Reshaping a minibinder for cytochrome c oxidase assembly factor 5

The binder covers a mostly helical surface of cytochrome c oxidase assembly factor 5, where aromatic rings, methionines and leucines lie among positively charged arginines and lysines. All structures and binding outcomes here are computed, not measured in experiments.

Target sequence: MAEISEETTTPAQACNALRKELVNCLHMSDCMKKDGKTMGECMKKEADGVSTECRATIYSFYECRRSMLDMRTRFRGRKEV

Starting 92-residue minibinder: GPFNLRPMTEEEIAELEAAIDRVSSDPELSPEEARRLLLEHAAINPLVVLERLGIGAVPSEEEFAAMSPEEQEEFVEDMIDTYVELVREGNQ

Each variant is made from, and compared with, the best design so far, called the template. Only improvements are carried forward. Residues belong to the binder unless marked as the target's.

Q: R52, in helix 3, has no steady contact with the target. Does R52D weaken the interaction?

A: Yes, the predicted interaction weakens greatly, and no reliable binding pose emerges. The charge reversal may matter, but the starting contacts do not explain the loss.

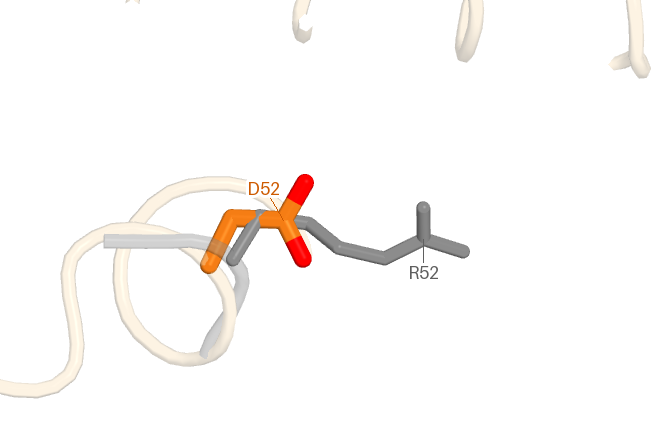
R52D, old side chain gray and new orange, with no target residue (blue in other close-ups) near enough to draw. Throughout, dashed lines are the polar contacts of just the one model drawn; some don't hold up in repeat predictions, and the text doesn't count them.

Q: Neither N4, in a loop, nor P31, in helix 2, steadily touches the target. Good or bad for binding: N4S+P31D?

A: Good, as modelled, and this variant becomes the template. Neither new residue engages the target, so contacts leave the gain unexplained.

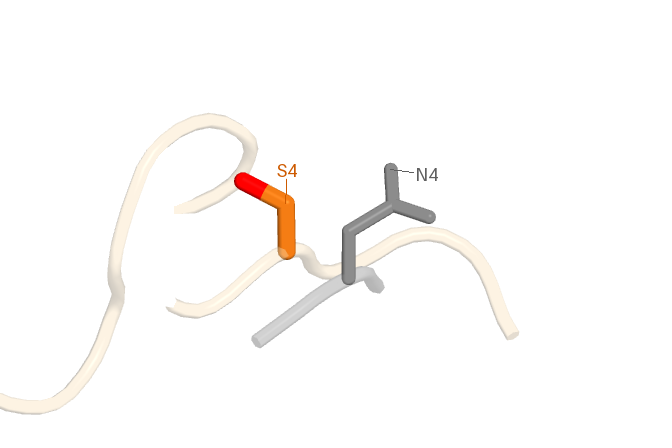
N4S, with no target residue nearby.

Q: Loop residue A57 lies against target Y59, Y62 and E63, its backbone hydrogen-bonded to target R66. D78, in helix 5, forms a salt bridge with target R65 and touches target L69. With A57P+D78E, does the binder become less sticky?

A: Yes, it is predicted to be far less sticky. E78 keeps both partners, but P57 leaves target E63 and shifts its hydrogen bond to target Y62. Proline's rigid backbone may suit this loop poorly, though neither substitution is tested alone.

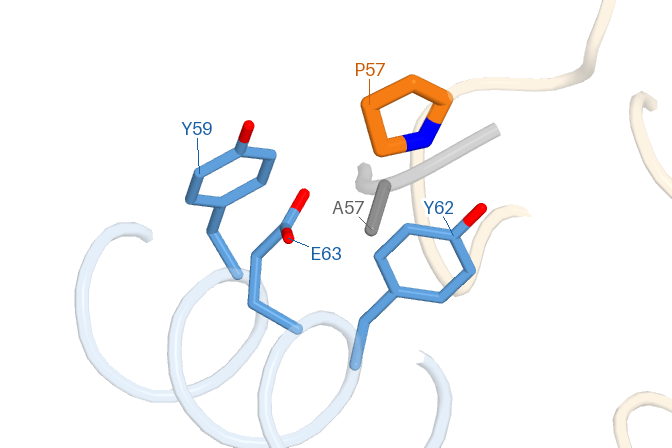
A57P with target Y59, Y62 and E63.

Q: Loop residue G56 grazes target Y59, and E85, in helix 5, grazes target R19. Does G56N+E85N weaken the interaction?

A: Yes, predicted binding falls sharply, leaving no dependable pose. Losing glycine's flexibility or the negative charge near an arginine could be responsible.

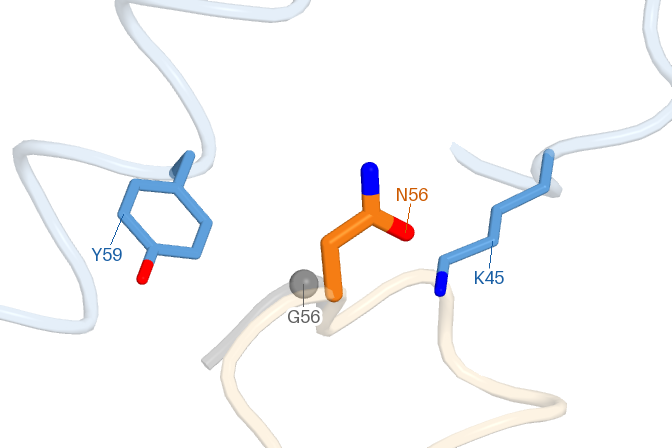
G56N with target K45 and Y59.

Q: L53, in helix 3, brushes target M43 and K44, while T82, in helix 5, rests on target F61. Good or bad for binding: L53M+T82D?

A: Bad, by prediction. M53 keeps the same faint contacts, while D82 leaves target F61 for a salt bridge with target R65. The charge pair may not repay the lost aromatic contact.

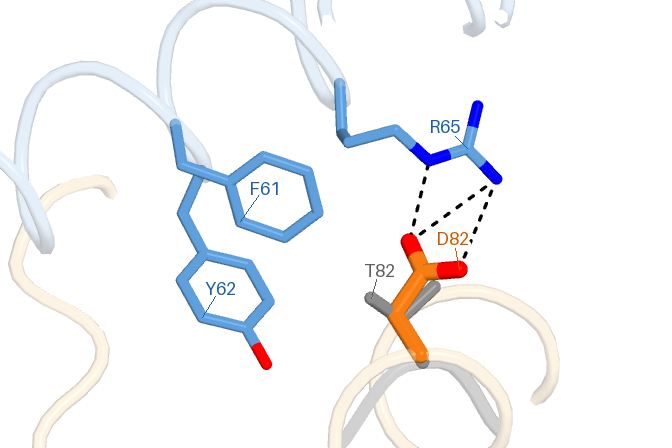
T82D with target F61, Y62 and R65.

Q: F75, in helix 5, covers target R66 and L69, and D78 meets target R65 and L69. With F75L+D78E, does the binder become less sticky?

A: Yes, much less sticky in the prediction. E78 preserves its contacts, but L75 only skims target Y62 and R66, and binder I55 leaves target Y62. Leucine may be too small to replace the ring.

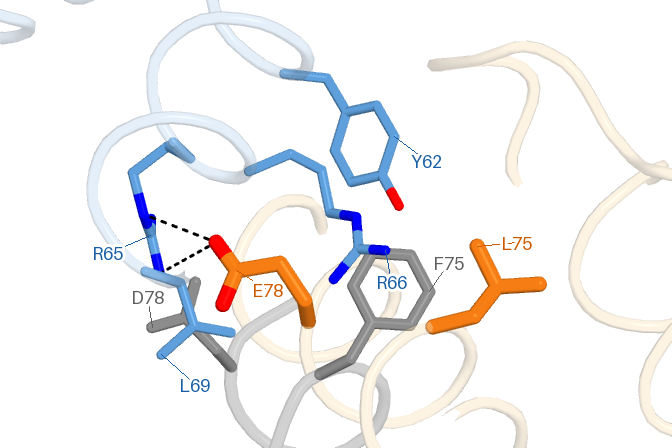
F75L+D78E with target Y62, R65, R66 and L69.

Q: S24, in helix 1, sits against target G40. Does S24N weaken the interaction?

A: No, the predicted interaction tightens, and S24N joins the template. N24 touches target T38 and hydrogen-bonds to the backbone of target G40. That apparently outweighs losing the salt bridge between binder D21 and target K44.

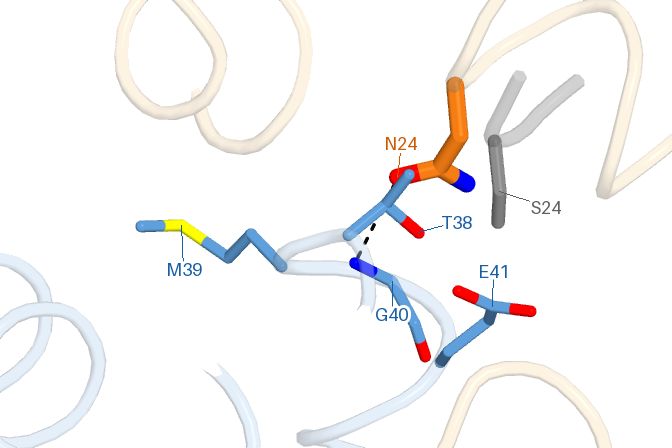
S24N with target T38, M39, G40 and E41.

Q: N24 now engages target T38 and the backbone of target G40. Good or bad for binding: N24Q?

A: Very bad, as computed. Q24 still touches target G40 but hydrogen-bonds to target T38 instead. The extra methylene probably carries the amide past its best partner.

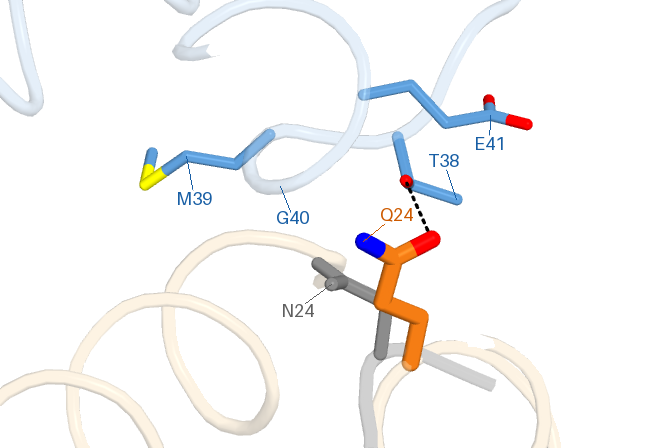
N24Q with target T38, M39, G40 and E41.

Q: In helix 5, E70 has no steady partner and Y83 leans on target M43. With E70S+Y83E, does the binder become less sticky?

A: Yes, it is expected to be far less sticky. S70 stays unengaged, while E83 leaves target M43 and hydrogen-bonds to target Y62. N24 also loses its contacts. A carboxylate is probably a poor replacement for a ring beside methionine.

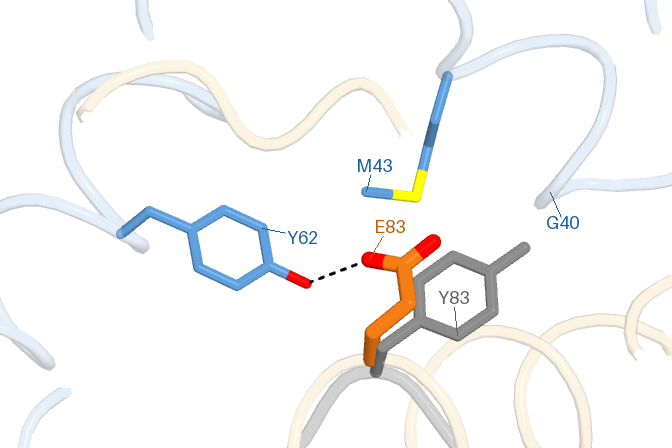
Y83E with target G40, M43 and Y62.

Q: D78 pairs with target R65 and touches target L69. Does D78W weaken the interaction?

A: Yes, modelled binding weakens severely, with no trustworthy pose. Tryptophan cannot form the salt bridge, and its bulk may crowd the interface.

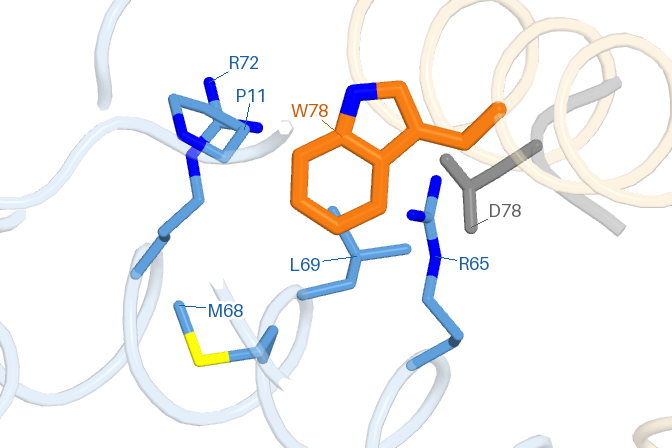
D78W with target R65, M68, L69 and R72.

Q: T82 now contacts target F61 and Y62 and hydrogen-bonds to target R65. V87, further along helix 5, grazes target M39, G40 and M43. Good or bad for binding: T82M+V87Q?

A: Bad, as predicted. M82 loses target Y62 and the hydrogen bond. Q87 bonds to the backbone of target G40 while N24 stops doing so, suggesting that the two amides compete.

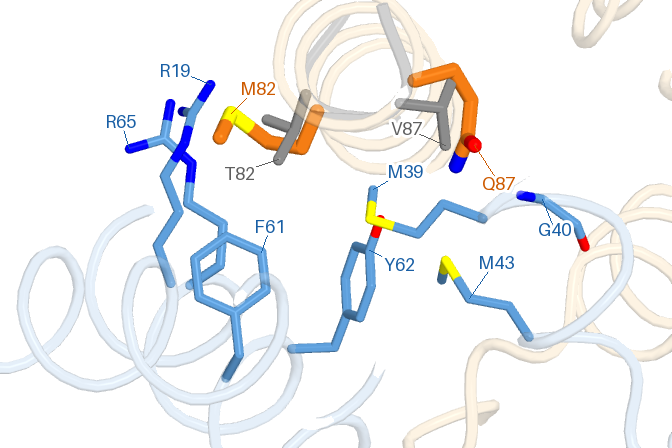
T82M+V87Q with target G40, M43, F61, Y62 and R65.

Q: R52 now forms a salt bridge with target E46, close to the like charge of target K44. M79, in helix 5, lies against target Y62 and R65. With R52I+M79Q, does the binder become less sticky?

A: Yes, far less sticky by prediction, and its placement becomes uncertain. Removing the salt bridge, making a packing residue polar, or both could explain this.

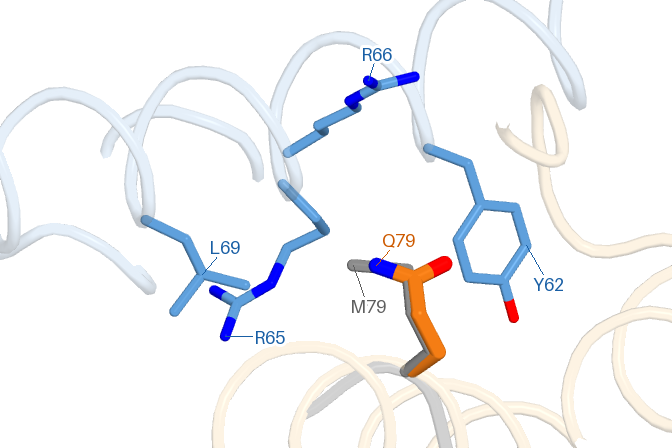
M79Q with target Y62, R65, R66 and L69.

Q: R52 pairs with target E46, and binder E63, in helix 4, brushes target R66. Does R52Q+E63A weaken the interaction?

A: Yes, the computed interaction is much weaker. A63 still brushes target R66, but Q52 only grazes target K44. Every replacement of R52 so far removes its positive charge and fares badly, suggesting that the charge matters.

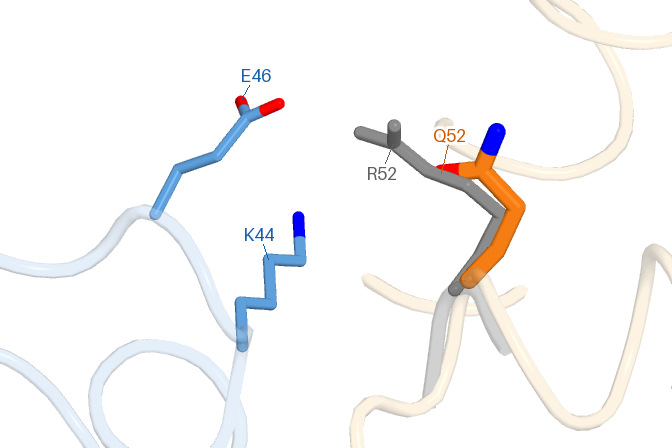
R52Q with target K44 and E46.

Q: Loop residue V58 skims target R66, and T82 contacts target F61, Y62 and R65. Good or bad for binding: V58G+T82N?

A: Neither good nor bad in the prediction, so the template stays. G58 still skims target R66, and N82 touches target F61 and R65 without the hydrogen bond. A compact, neutral residue may suffice at 82.

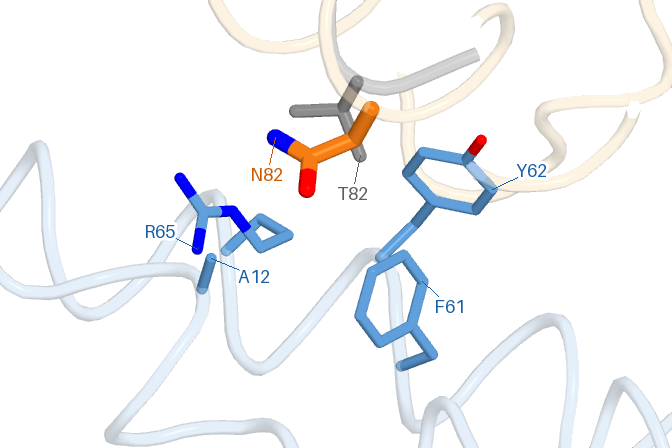
T82N with target F61, Y62 and R65.

Q: Loop residue G54 lightly touches target M43, K44 and I58. With G54F, does the binder become less sticky?

A: Yes, much less sticky, as modelled. F54 settles on target M43, but I55 loses target Y62 and A57 loses target E63. The ring seems to gain its contact by displacing the loop.

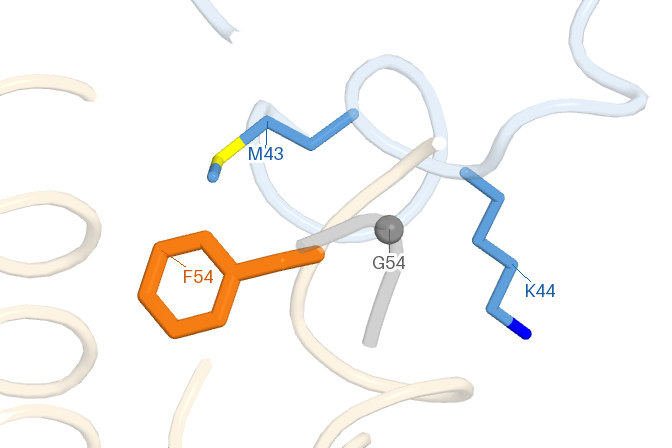
G54F with target M43 and K44.

Q: In the same loop, I55 rests on target Y62. Does I55A weaken the interaction?

A: Yes, it greatly weakens the predicted interaction. A55 only grazes target L69, and A57 also loses target Y62. Isoleucine's larger nonpolar surface probably anchors the loop on that ring.

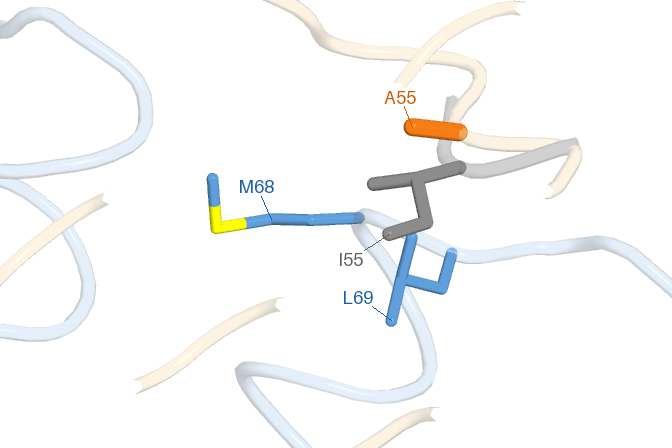
I55A with target M68 and L69.

Q: M79 contacts target Y62 and R65, while L86, also in helix 5, nestles among target R19, L22 and M43. Good or bad for binding: M79D+L86I?

A: Bad, as computed. D79 forms a salt bridge with target R65 but leaves target Y62, and I86 trades target L22 for target F61. Poorer nonpolar packing at either position could be the cost.

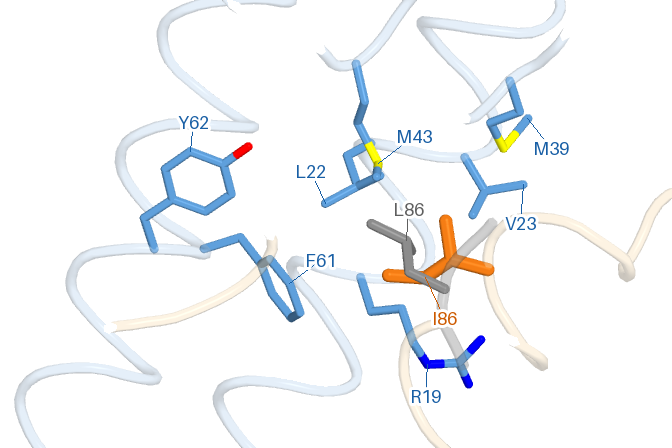
L86I with target R19, L22, M43 and F61.

Q: V58 grazes target R66, and D78 engages target R65 and L69. With V58L+D78E, does the binder become less sticky?

A: No, it is predicted to become stickier, and both substitutions enter the template. Each keeps its contacts, and binder P59 now presses on target R66, perhaps because the loop sits better. Neither earns sole credit, but the earlier losses with D78E now look more attributable to A57P and F75L.

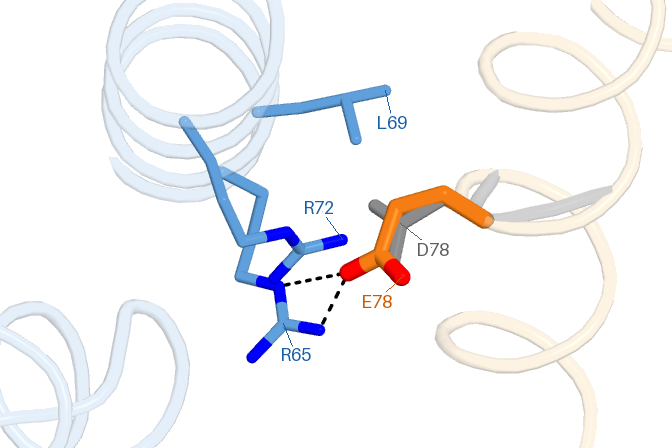
D78E with target R65, L69 and R72.

Q: At the end of helix 5, the G90 backbone hydrogen-bonds to target H27. N91 touches target T38 and M39, bonding to the latter's backbone. Does G90Y+N91F weaken the interaction?

A: Yes, predicted binding drops steeply, and no credible pose remains. Two rings may overcrowd this spot, and phenylalanine lacks asparagine's hydrogen-bonding amide.

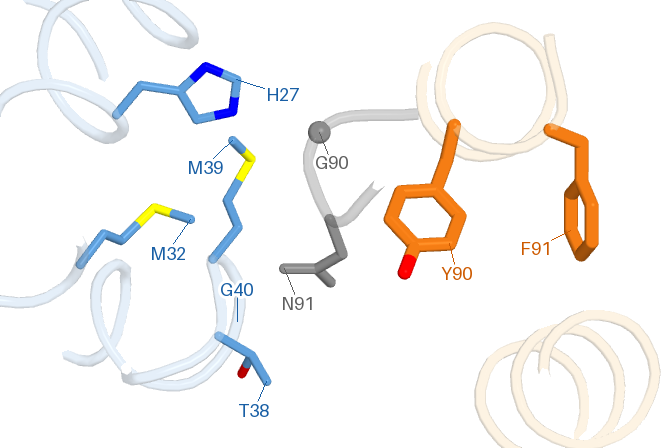
G90Y+N91F with target H27, M32, T38, M39 and G40.

The best design carries N4S+S24N+P31D+V58L+D78E. It is predicted to bind far better than the start, with a confidently modelled interface.

Final sequence: GPFSLRPMTEEEIAELEAAIDRVNSDPELSDEEARRLLLEHAAINPLVVLERLGIGALPSEEEFAAMSPEEQEEFVEEMIDTYVELVREGNQ

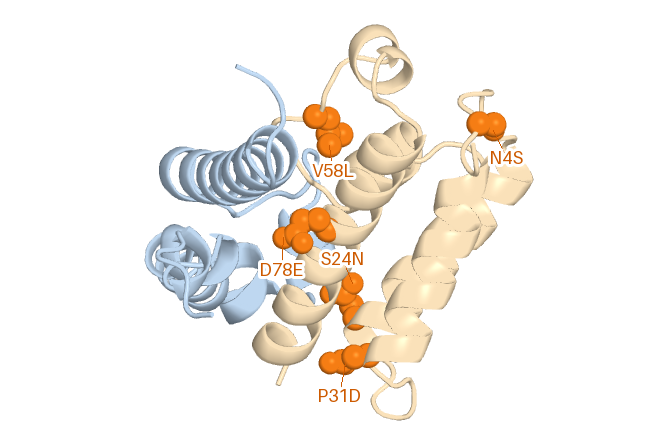
The final complex, target pale blue and binder pale orange, with changed side chains as orange spheres.

The predictions favor a nonpolar core built from the binder's helix 5 and the loop after helix 3. I55 and M79 meet target Y62, F75 covers target R66 and L69, and Y83 and L86 meet target M43. Position 82 appears to suit a compact, neutral side chain such as threonine or asparagine.

Around that core, they favor an acid at 78 for target R65, arginine at 52 for target E46, and asparagine at 24 for the backbone of target G40. N91 makes a similar bond to target M39, and E17 and E89 pair with target K44 and R19, though those two acids are never varied.

The predictions disfavor large rings at 54 and 78, shortening I55 and lengthening N24. Less certainly, since the evidence comes from paired substitutions, they also disfavor proline at 57, rings at 90 and 91, and exchanging core packing for new polar contacts.